# Nanobody substitutions against a STIV orfB116 family protein

The target is a STIV orfB116 family protein from Metallosphaera sp.

Target sequence: MTTYVSNSFSLGMIPSGGLLSVVPITKDDFCSAITDGKSIIGHPATAQVLTTMCQKEVKVNRQAVTLQKGDIVVVAQVLTRLDEGKVLSAEEVKQLVEQGKLTFMKVTLL

Starting nanobody, numbered sequentially along the chain: EVQLVESGGGVVQPGGSLRLSCVASRIDFDTDTFAWYRQTPGNQRDWLATIYGDGSEVYADSVKGRFTVSRDNAKNTVYLQMNSLRPEDTALYYCRDSITDYWGQGTLVTVSS

A model of the two together, with the target as the first chain:
Amino acid sequence: MTTYVSNSFSLGMIPSGGLLSVVPITKDDFCSAITDGKSIIGHPATAQVLTTMCQKEVKVNRQAVTLQKGDIVVVAQVLTRLDEGKVLSAEEVKQLVEQGKLTFMKVTLL
Amino acid sequence: EVQLVESGGGVVQPGGSLRLSCVASRIDFDTDTFAWYRQTPGNQRDWLATIYGDGSEVYADSVKGRFTVSRDNAKNTVYLQMNSLRPEDTALYYCRDSITDYWGQGTLVTVSS
Repeated sequence: MTTYVSNSFSLGMIPSGGLLSVVPITKDDFCSAITDGKSIIGHPATAQVLTTMCQKEVKVNRQAVTLQKGDIVVVAQVLTRLDEGKVLSAEEVKQLVEQGKLTFMKVTLL
Repeated sequence: EVQLVESGGGVVQPGGSLRLSCVASRIDFDTDTFAWYRQTPGNQRDWLATIYGDGSEVYADSVKGRFTVSRDNAKNTVYLQMNSLRPEDTALYYCRDSITDYWGQGTLVTVSS
């Protein structure tokens, strides 16, 4: 069982037919899950926002992943534009979460 | 295989400064992301700071304003400048890139009067 940290989920991650559990999770649940998680986030601005939010490093590591049964993907959905090179403050990140512009899901392949 | 070697640790009085170095080999240093961590006995490693390939820096709240990460692409070296050191900064310090899945030996910083 592997936990991935991502900013998206795609059907390409699923090896064949199966069932997905998709559950909204809190910011705190997302941040707790990244401790042992493997980042597959490819965009530095997204990694910076999540690192600031969780006070834990979220690495930039773009790679294609095919899930196995029992694997988990914690997904951070960024519903606003993030400018390249701009580092958001802790307060700015807090505002994104409060405004619903940064939300989180847990996807499990059953 | 990529190797990261930390150095610059030592003993310093509270309020003092140290600069740590991390020399990287056999990676695309100019575009890679590097981070500093520290660890005390019995605890998990704590993230401190990250510097991205575009030069952006992000810091843990516990060190923001006291620590500065920087890079020198000509020397394949990442630095951590530590100012206003406190006894609680005593730890083994590590650097890490985006590729490496293992930890080196680190460099020991002791802040003691």

Every structure and outcome here is a computational prediction, not an experimental measurement.

## Design 1: V58P + S98E

Applied to the starting nanobody, V58P + S98E is predicted to be highly detrimental to binding. Originally, V58 in CDR2 rests against target helix residue T52, and S98 in CDR3 grazes target V60. The variant cannot be placed reliably. Proline may distort the backbone, or glutamate may add an unwelcome charge.

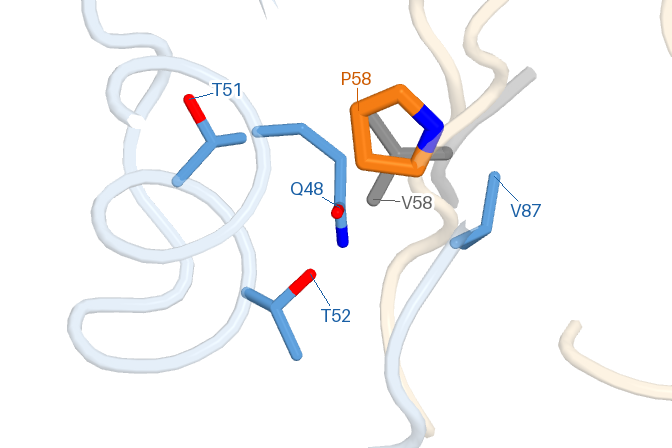
V58P near target Q48, T51, T52 and V87, with the old side chain gray, the new one orange and target residues blue. Throughout, dashed lines are the polar contacts of just the one model drawn; the description keeps to bonds found in a majority of the models.

## Design 2: Y52W + S56Y

Y52W + S56Y greatly weakens predicted binding. In the starting CDR2, Y52 lies against target Q48 and V60, while S56 brushes target Q48, G85 and V87. No dependable complex emerges with the larger side chains, perhaps because they crowd the same patch. The starting nanobody remains the working design.

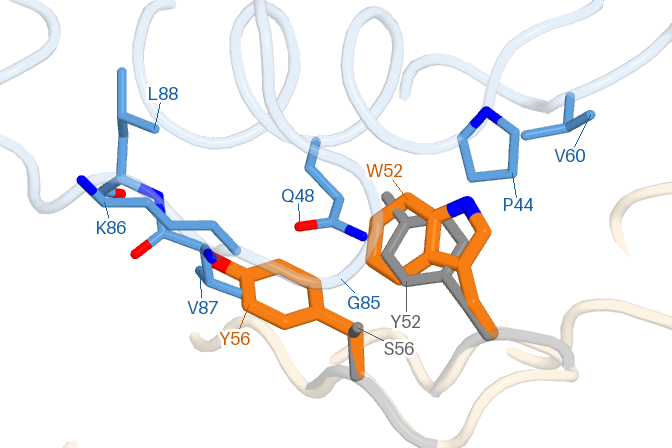
Y52W + S56Y laid onto the earlier pose, near target Q48, V60, G85 and V87.

## Design 3: S56I + V58L

Checked in silico, S56I + V58L looks like an upgrade. I56 settles against target Q48 and G85, which serine only skimmed. L58 trades valine's contact with target T52 for Q48, T51 and V87, although framework Y37 stops leaning on target E57. Together, the aliphatic side chains probably fill the space between the target's helix and loop better. This becomes the working design.

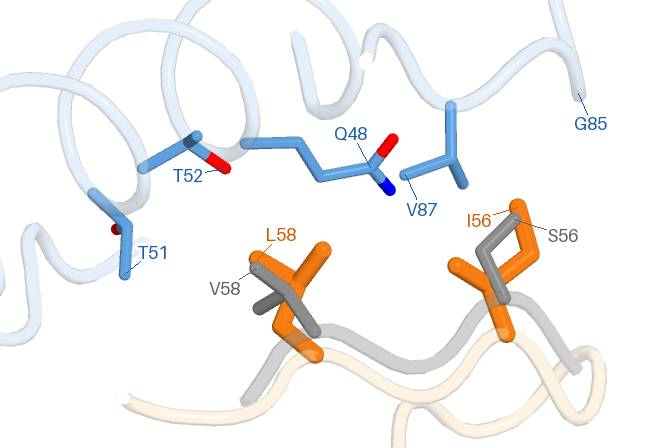
S56I + V58L with target Q48, T51, T52, G85 and V87.

## Design 4: I56W + R96K

With I56W + R96K, predicted engagement of the target wanes sharply. Before the change, I56 fits against target Q48 and G85, and CDR3 residue R96 sits near the like-charged target K59. Afterward, the binding position is uncertain. Tryptophan may be too bulky, and lysine retains the positive charge, but their effects cannot be separated.

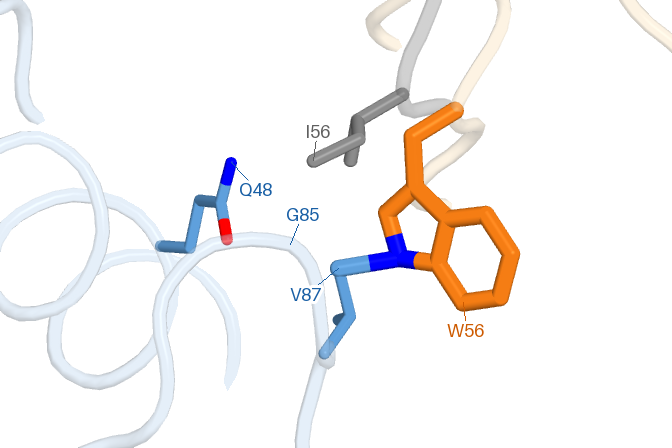
I56W near target Q48, G85 and V87.

## Design 5: Y52E + S98R

Given Y52E + S98R, the model expects greatly diminished binding and finds no convincing arrangement. Y52E removes the ring that rests on target Q48. S98R puts a positive charge where serine lightly touches target K59. Lost packing and charge repulsion are both plausible causes.

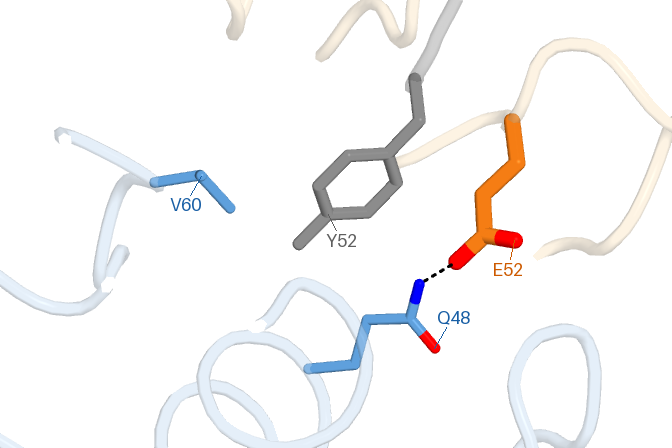
Y52E near target Q48 and V60.

## Design 6: R96Q

Applied to the working design, R96Q is predicted to benefit binding. Arginine holds a positive charge close to target K59, whereas neutral glutamine makes only glancing contact with target E57 and K59. The gain therefore probably comes from relieving repulsion. R96Q is carried forward.

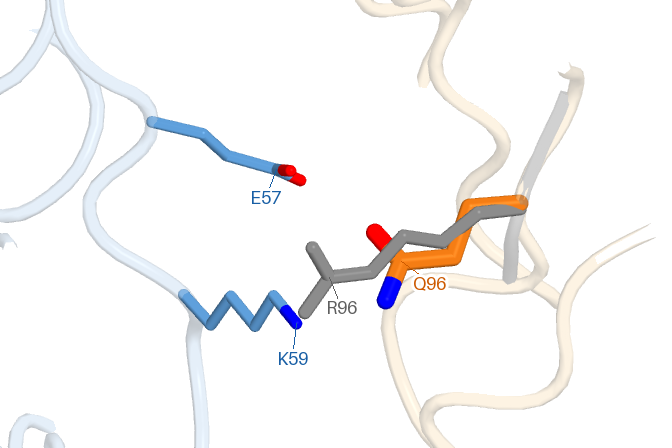
R96Q with target E57 and K59.

## Design 7: I56F

I56F alone weakens predicted binding severely. Phenylalanine keeps isoleucine's contact with target Q48 but lies against V87 in place of G85. Both side chains are hydrophobic, so shape seems to matter: a flat ring may fit less well than a compact, branched chain. I56 stays.

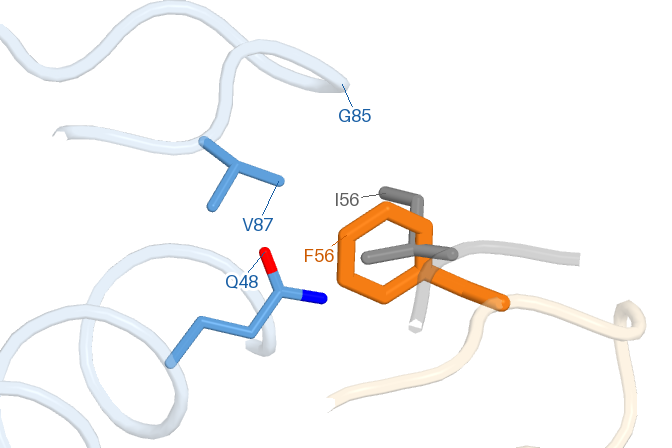
I56F with target Q48, G85 and V87.

## Design 8: Y52V

In silico, Y52V looks like a major downgrade. Tyrosine offers a broad face to target Q48, and with valine the complex can no longer be modelled with confidence. This single substitution shows that Y52 matters to the prediction, probably because a short side chain cannot cover the same surface.

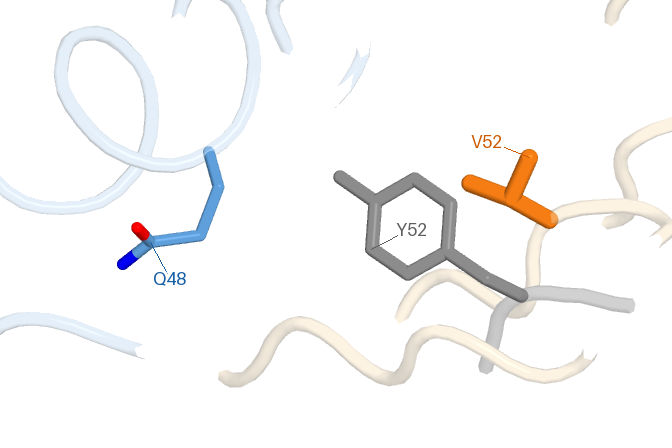
Y52V near target Q48.

## Design 9: T50S + D101R

With T50S + D101R, predicted engagement intensifies. CDR2 position 50 barely reaches target E57 with either side chain. In CDR3, D101 gives up a salt bridge with target K59, and R101 lies against that lysine instead. These contacts do not readily explain the gain, since like charges replace opposite ones, though arginine's long chain may offer useful packing. Both substitutions enter the working design.

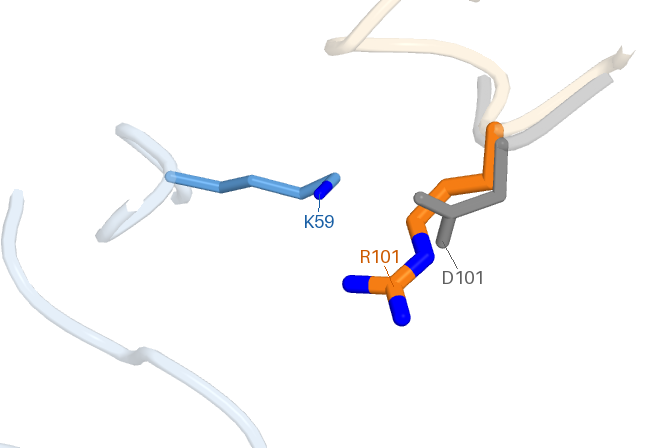
D101R with target K59.

## Design 10: S98P

Given S98P, the model expects much poorer binding. In the working design, S98 now hydrogen bonds to target E57 and sits against K59. Proline only skims target K59 and V60, and the nanobody's R101 also loses its contact with that lysine. Proline has no hydroxyl and restricts the backbone, so it probably both removes the bond and disturbs CDR3.

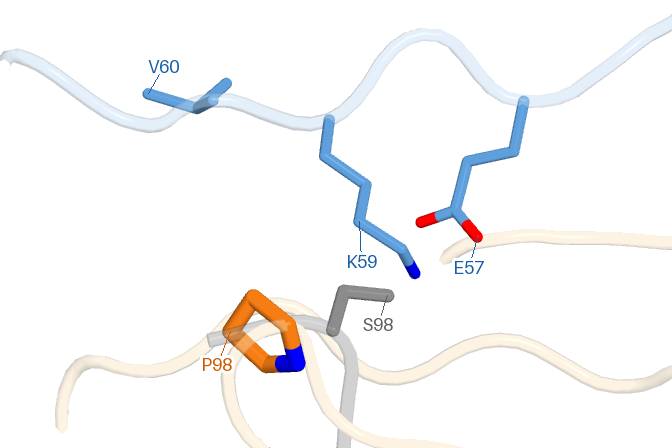
S98P with target E57, K59 and V60.

## Design 11: I99T + R101W

Applied together, I99T + R101W is predicted to benefit binding. In CDR3, I99 only brushes target V60, and T99 makes no lasting contact. W101 keeps arginine's contact with target K59 and extends to N61. A broad, uncharged ring plausibly suits the lysine's hydrocarbon stem, although neither substitution is tested alone. Both are carried forward.

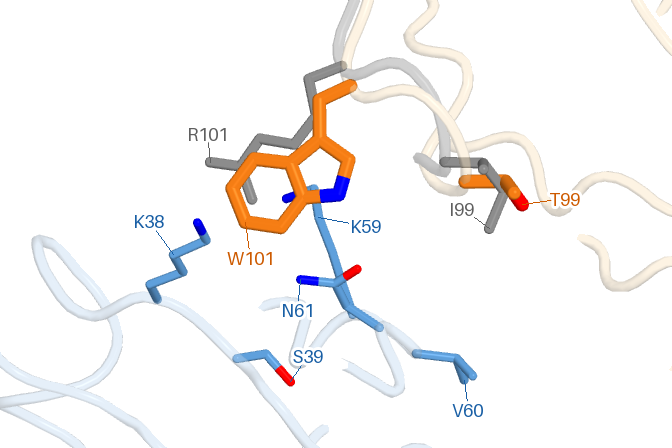
I99T + R101W near target K38, S39, K59, V60 and N61.

## Design 12: Y52W + Y59S

Y52W + Y59S substantially weakens predicted binding. W52 still rests on target Q48, while CDR2 position 59 loses its faint contact with target Q55. The nanobody's S50 even gains a hydrogen bond to target E57. The contacts leave so large a decline unexplained, and the working design keeps both tyrosines.

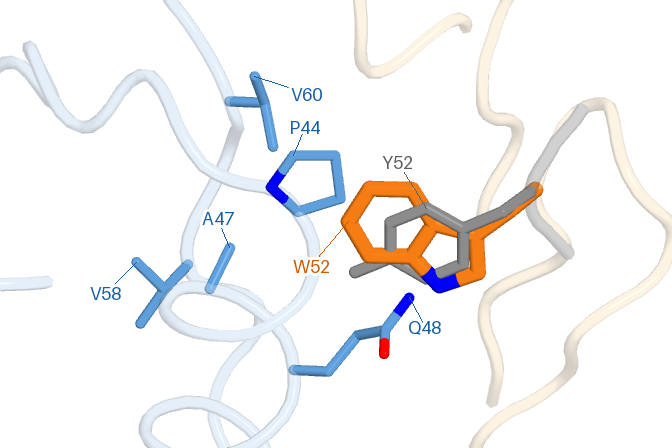
Y52W near target P44, A47, Q48, V58 and V60.

## Design 13: S50G + S98A

Checked in silico, S50G + S98A looks like a steep downgrade, with no trustworthy placement on the target. S50 only grazes target E57, but S98 hydrogen bonds to it and contacts target K59. Losing the S98 hydroxyl would be consistent with the S98P result, though glycine may also loosen CDR2.

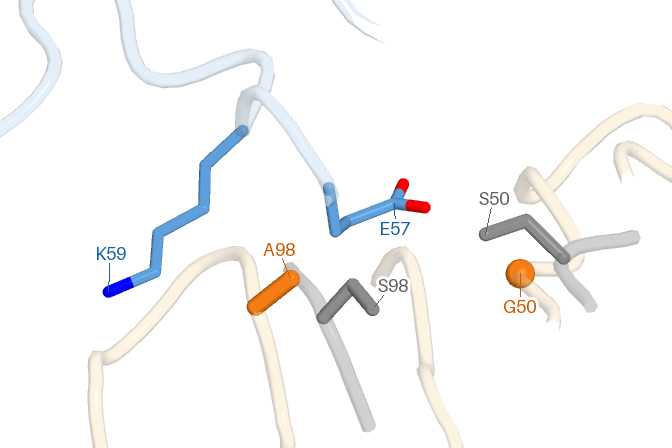
S50G + S98A near target E57 and K59.

## Design 14: I56T + Q96R

With I56T + Q96R, predicted engagement falls markedly. Threonine merely skims target Q48, G85 and V87, where isoleucine now fits closely, and the nanobody's L58 loses target V87. Arginine replaces Q96's hydrogen bond to target K59 with a like-charge encounter. The nanobody's T100 gains a backbone hydrogen bond to target K59, but the bonds from Y37 to target K59 and from S98 to target E57 disappear. Both patches appear to suffer.

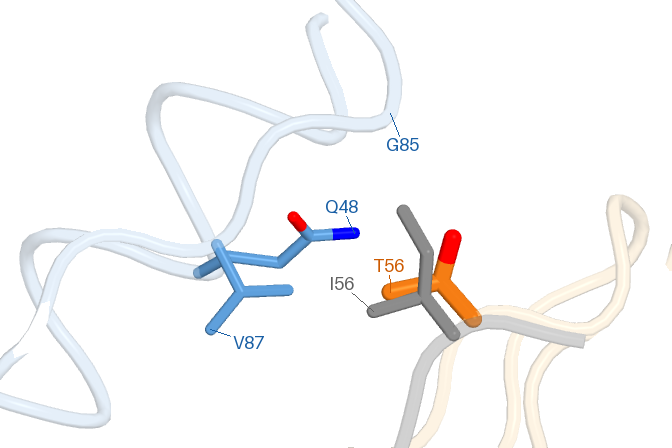
I56T with target Q48, G85 and V87.

## Design 15: S50K + Y52V

Given S50K + Y52V, the model expects far weaker binding and cannot settle on a complex. Lysine might in principle pair with target E57, which S50 lightly touches. However, Y52V removes the ring from target Q48 and is already damaging alone, so this design says little about lysine itself.

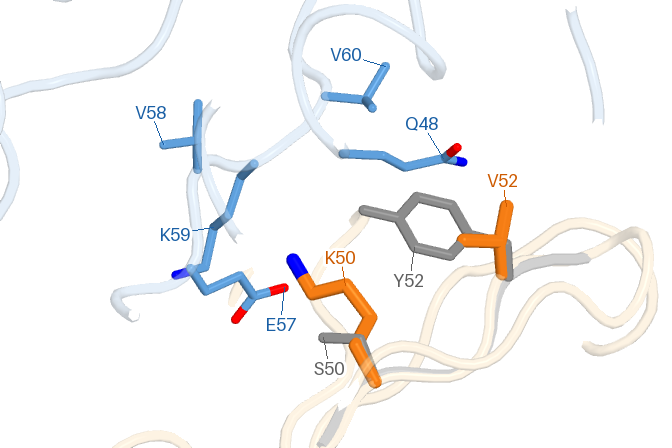
S50K + Y52V laid onto the earlier pose, near target Q48, E57, K59 and V60.

## Design 16: Y52S + I56S

Applied to the working design, Y52S + I56S is predicted to be very detrimental. Y52 and I56 both press against target Q48, and I56 also covers target G85 and V87. With serines, no reliable binding position is found, probably because too little surface remains to fill this patch.

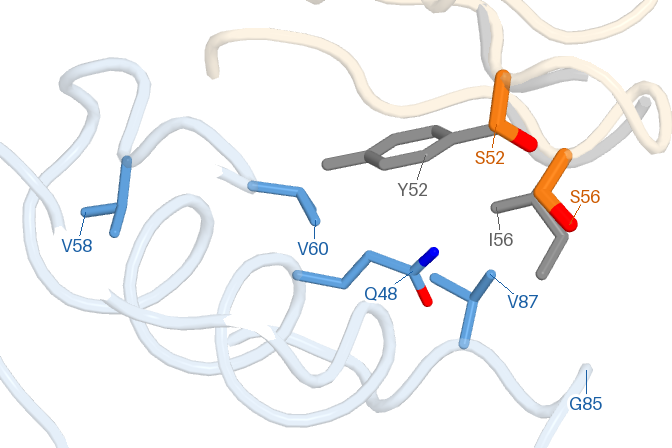
Y52S + I56S laid onto the earlier pose, near target Q48, V60, G85 and V87.

## Design 17: A35E + L58R

A35E + L58R sharply weakens predicted binding and leaves the complex poorly defined. A35 in CDR1 just reaches target E57, so glutamate there could be repelled. L58 nestles against target Q48, T51 and V87, where arginine would bring charge into an uncharged patch. Either could account for the decline.

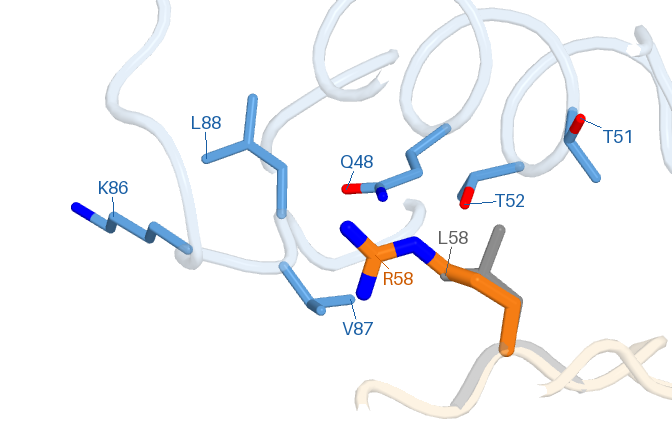
L58R laid onto the earlier pose, near target Q48, T51, T52 and V87.

## Design 18: I56R

In silico, I56R looks like a large downgrade. Arginine hydrogen bonds to target Q48 and the backbone of target E84 and still contacts V87, but it loses isoleucine's close fit against Q48 and G85. The new bonds apparently do not repay the lost packing and the cost of confining a flexible, charged side chain. I56 stays.

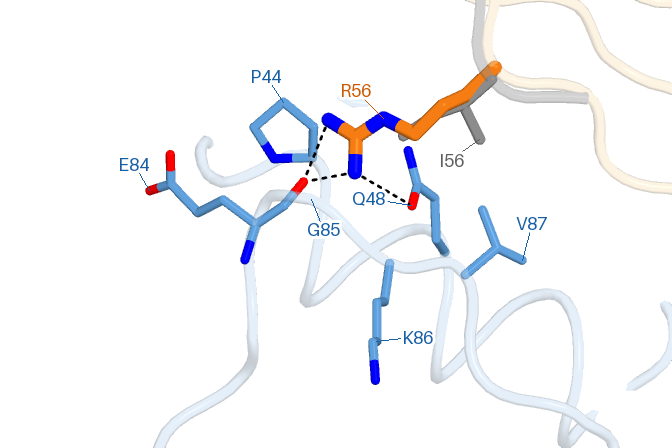
I56R with target Q48, E84, G85 and V87.

## The final design

Design 11 is the best overall, carrying T50S + S56I + V58L + R96Q + I99T + D101W. Its interface is modelled with confidence, and it is predicted to bind far better than the starting nanobody.

Final sequence: EVQLVESGGGVVQPGGSLRLSCVASRIDFDTDTFAWYRQTPGNQRDWLASIYGDGIELYADSVKGRFTVSRDNAKNTVYLQMNSLRPEDTALYYCQDSTTWYWGQGTLVTVSS

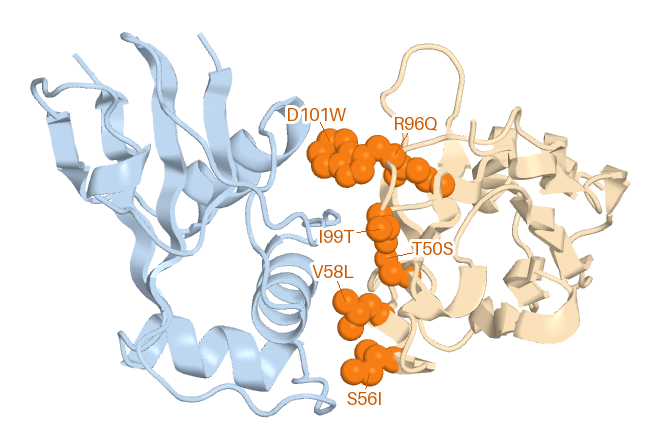
The final complex, with the target pale blue, the nanobody pale orange and the side chains that differ from the start as orange spheres.

## What this target wants from a binder

Around target Q48, T51, G85 and V87, the predictions favor close packing from CDR2: tyrosine at 52 and medium-sized aliphatic side chains at 56 and 58, here isoleucine and leucine. Every design that replaces Y52 fares much worse, although only valine is tested alone. At 56, neither phenylalanine nor arginine matches isoleucine.

Around target E57 and K59, the predictions favor neutral hydrogen-bonding partners. The nanobody's Q96 bonds to K59, S98 to E57, and framework Y37 to both. W101 adds an aromatic surface against target K59 and N61, though its benefit is seen only alongside I99T.

The framework also contributes W47, against target T51, Q55, K56 and E57, and D61, which contacts target Q55 and forms a backbone hydrogen bond with it. Neither is varied, so their preferences are untested.

The predictions argue against shrinking Y52, placing a bulky ring or charge at 56, restoring positive charge at 96, and putting proline at 98. They also caution against judging a substitution by its polar bonds alone: predicted binding improves in a design that loses a salt bridge and declines in designs that gain hydrogen bonds.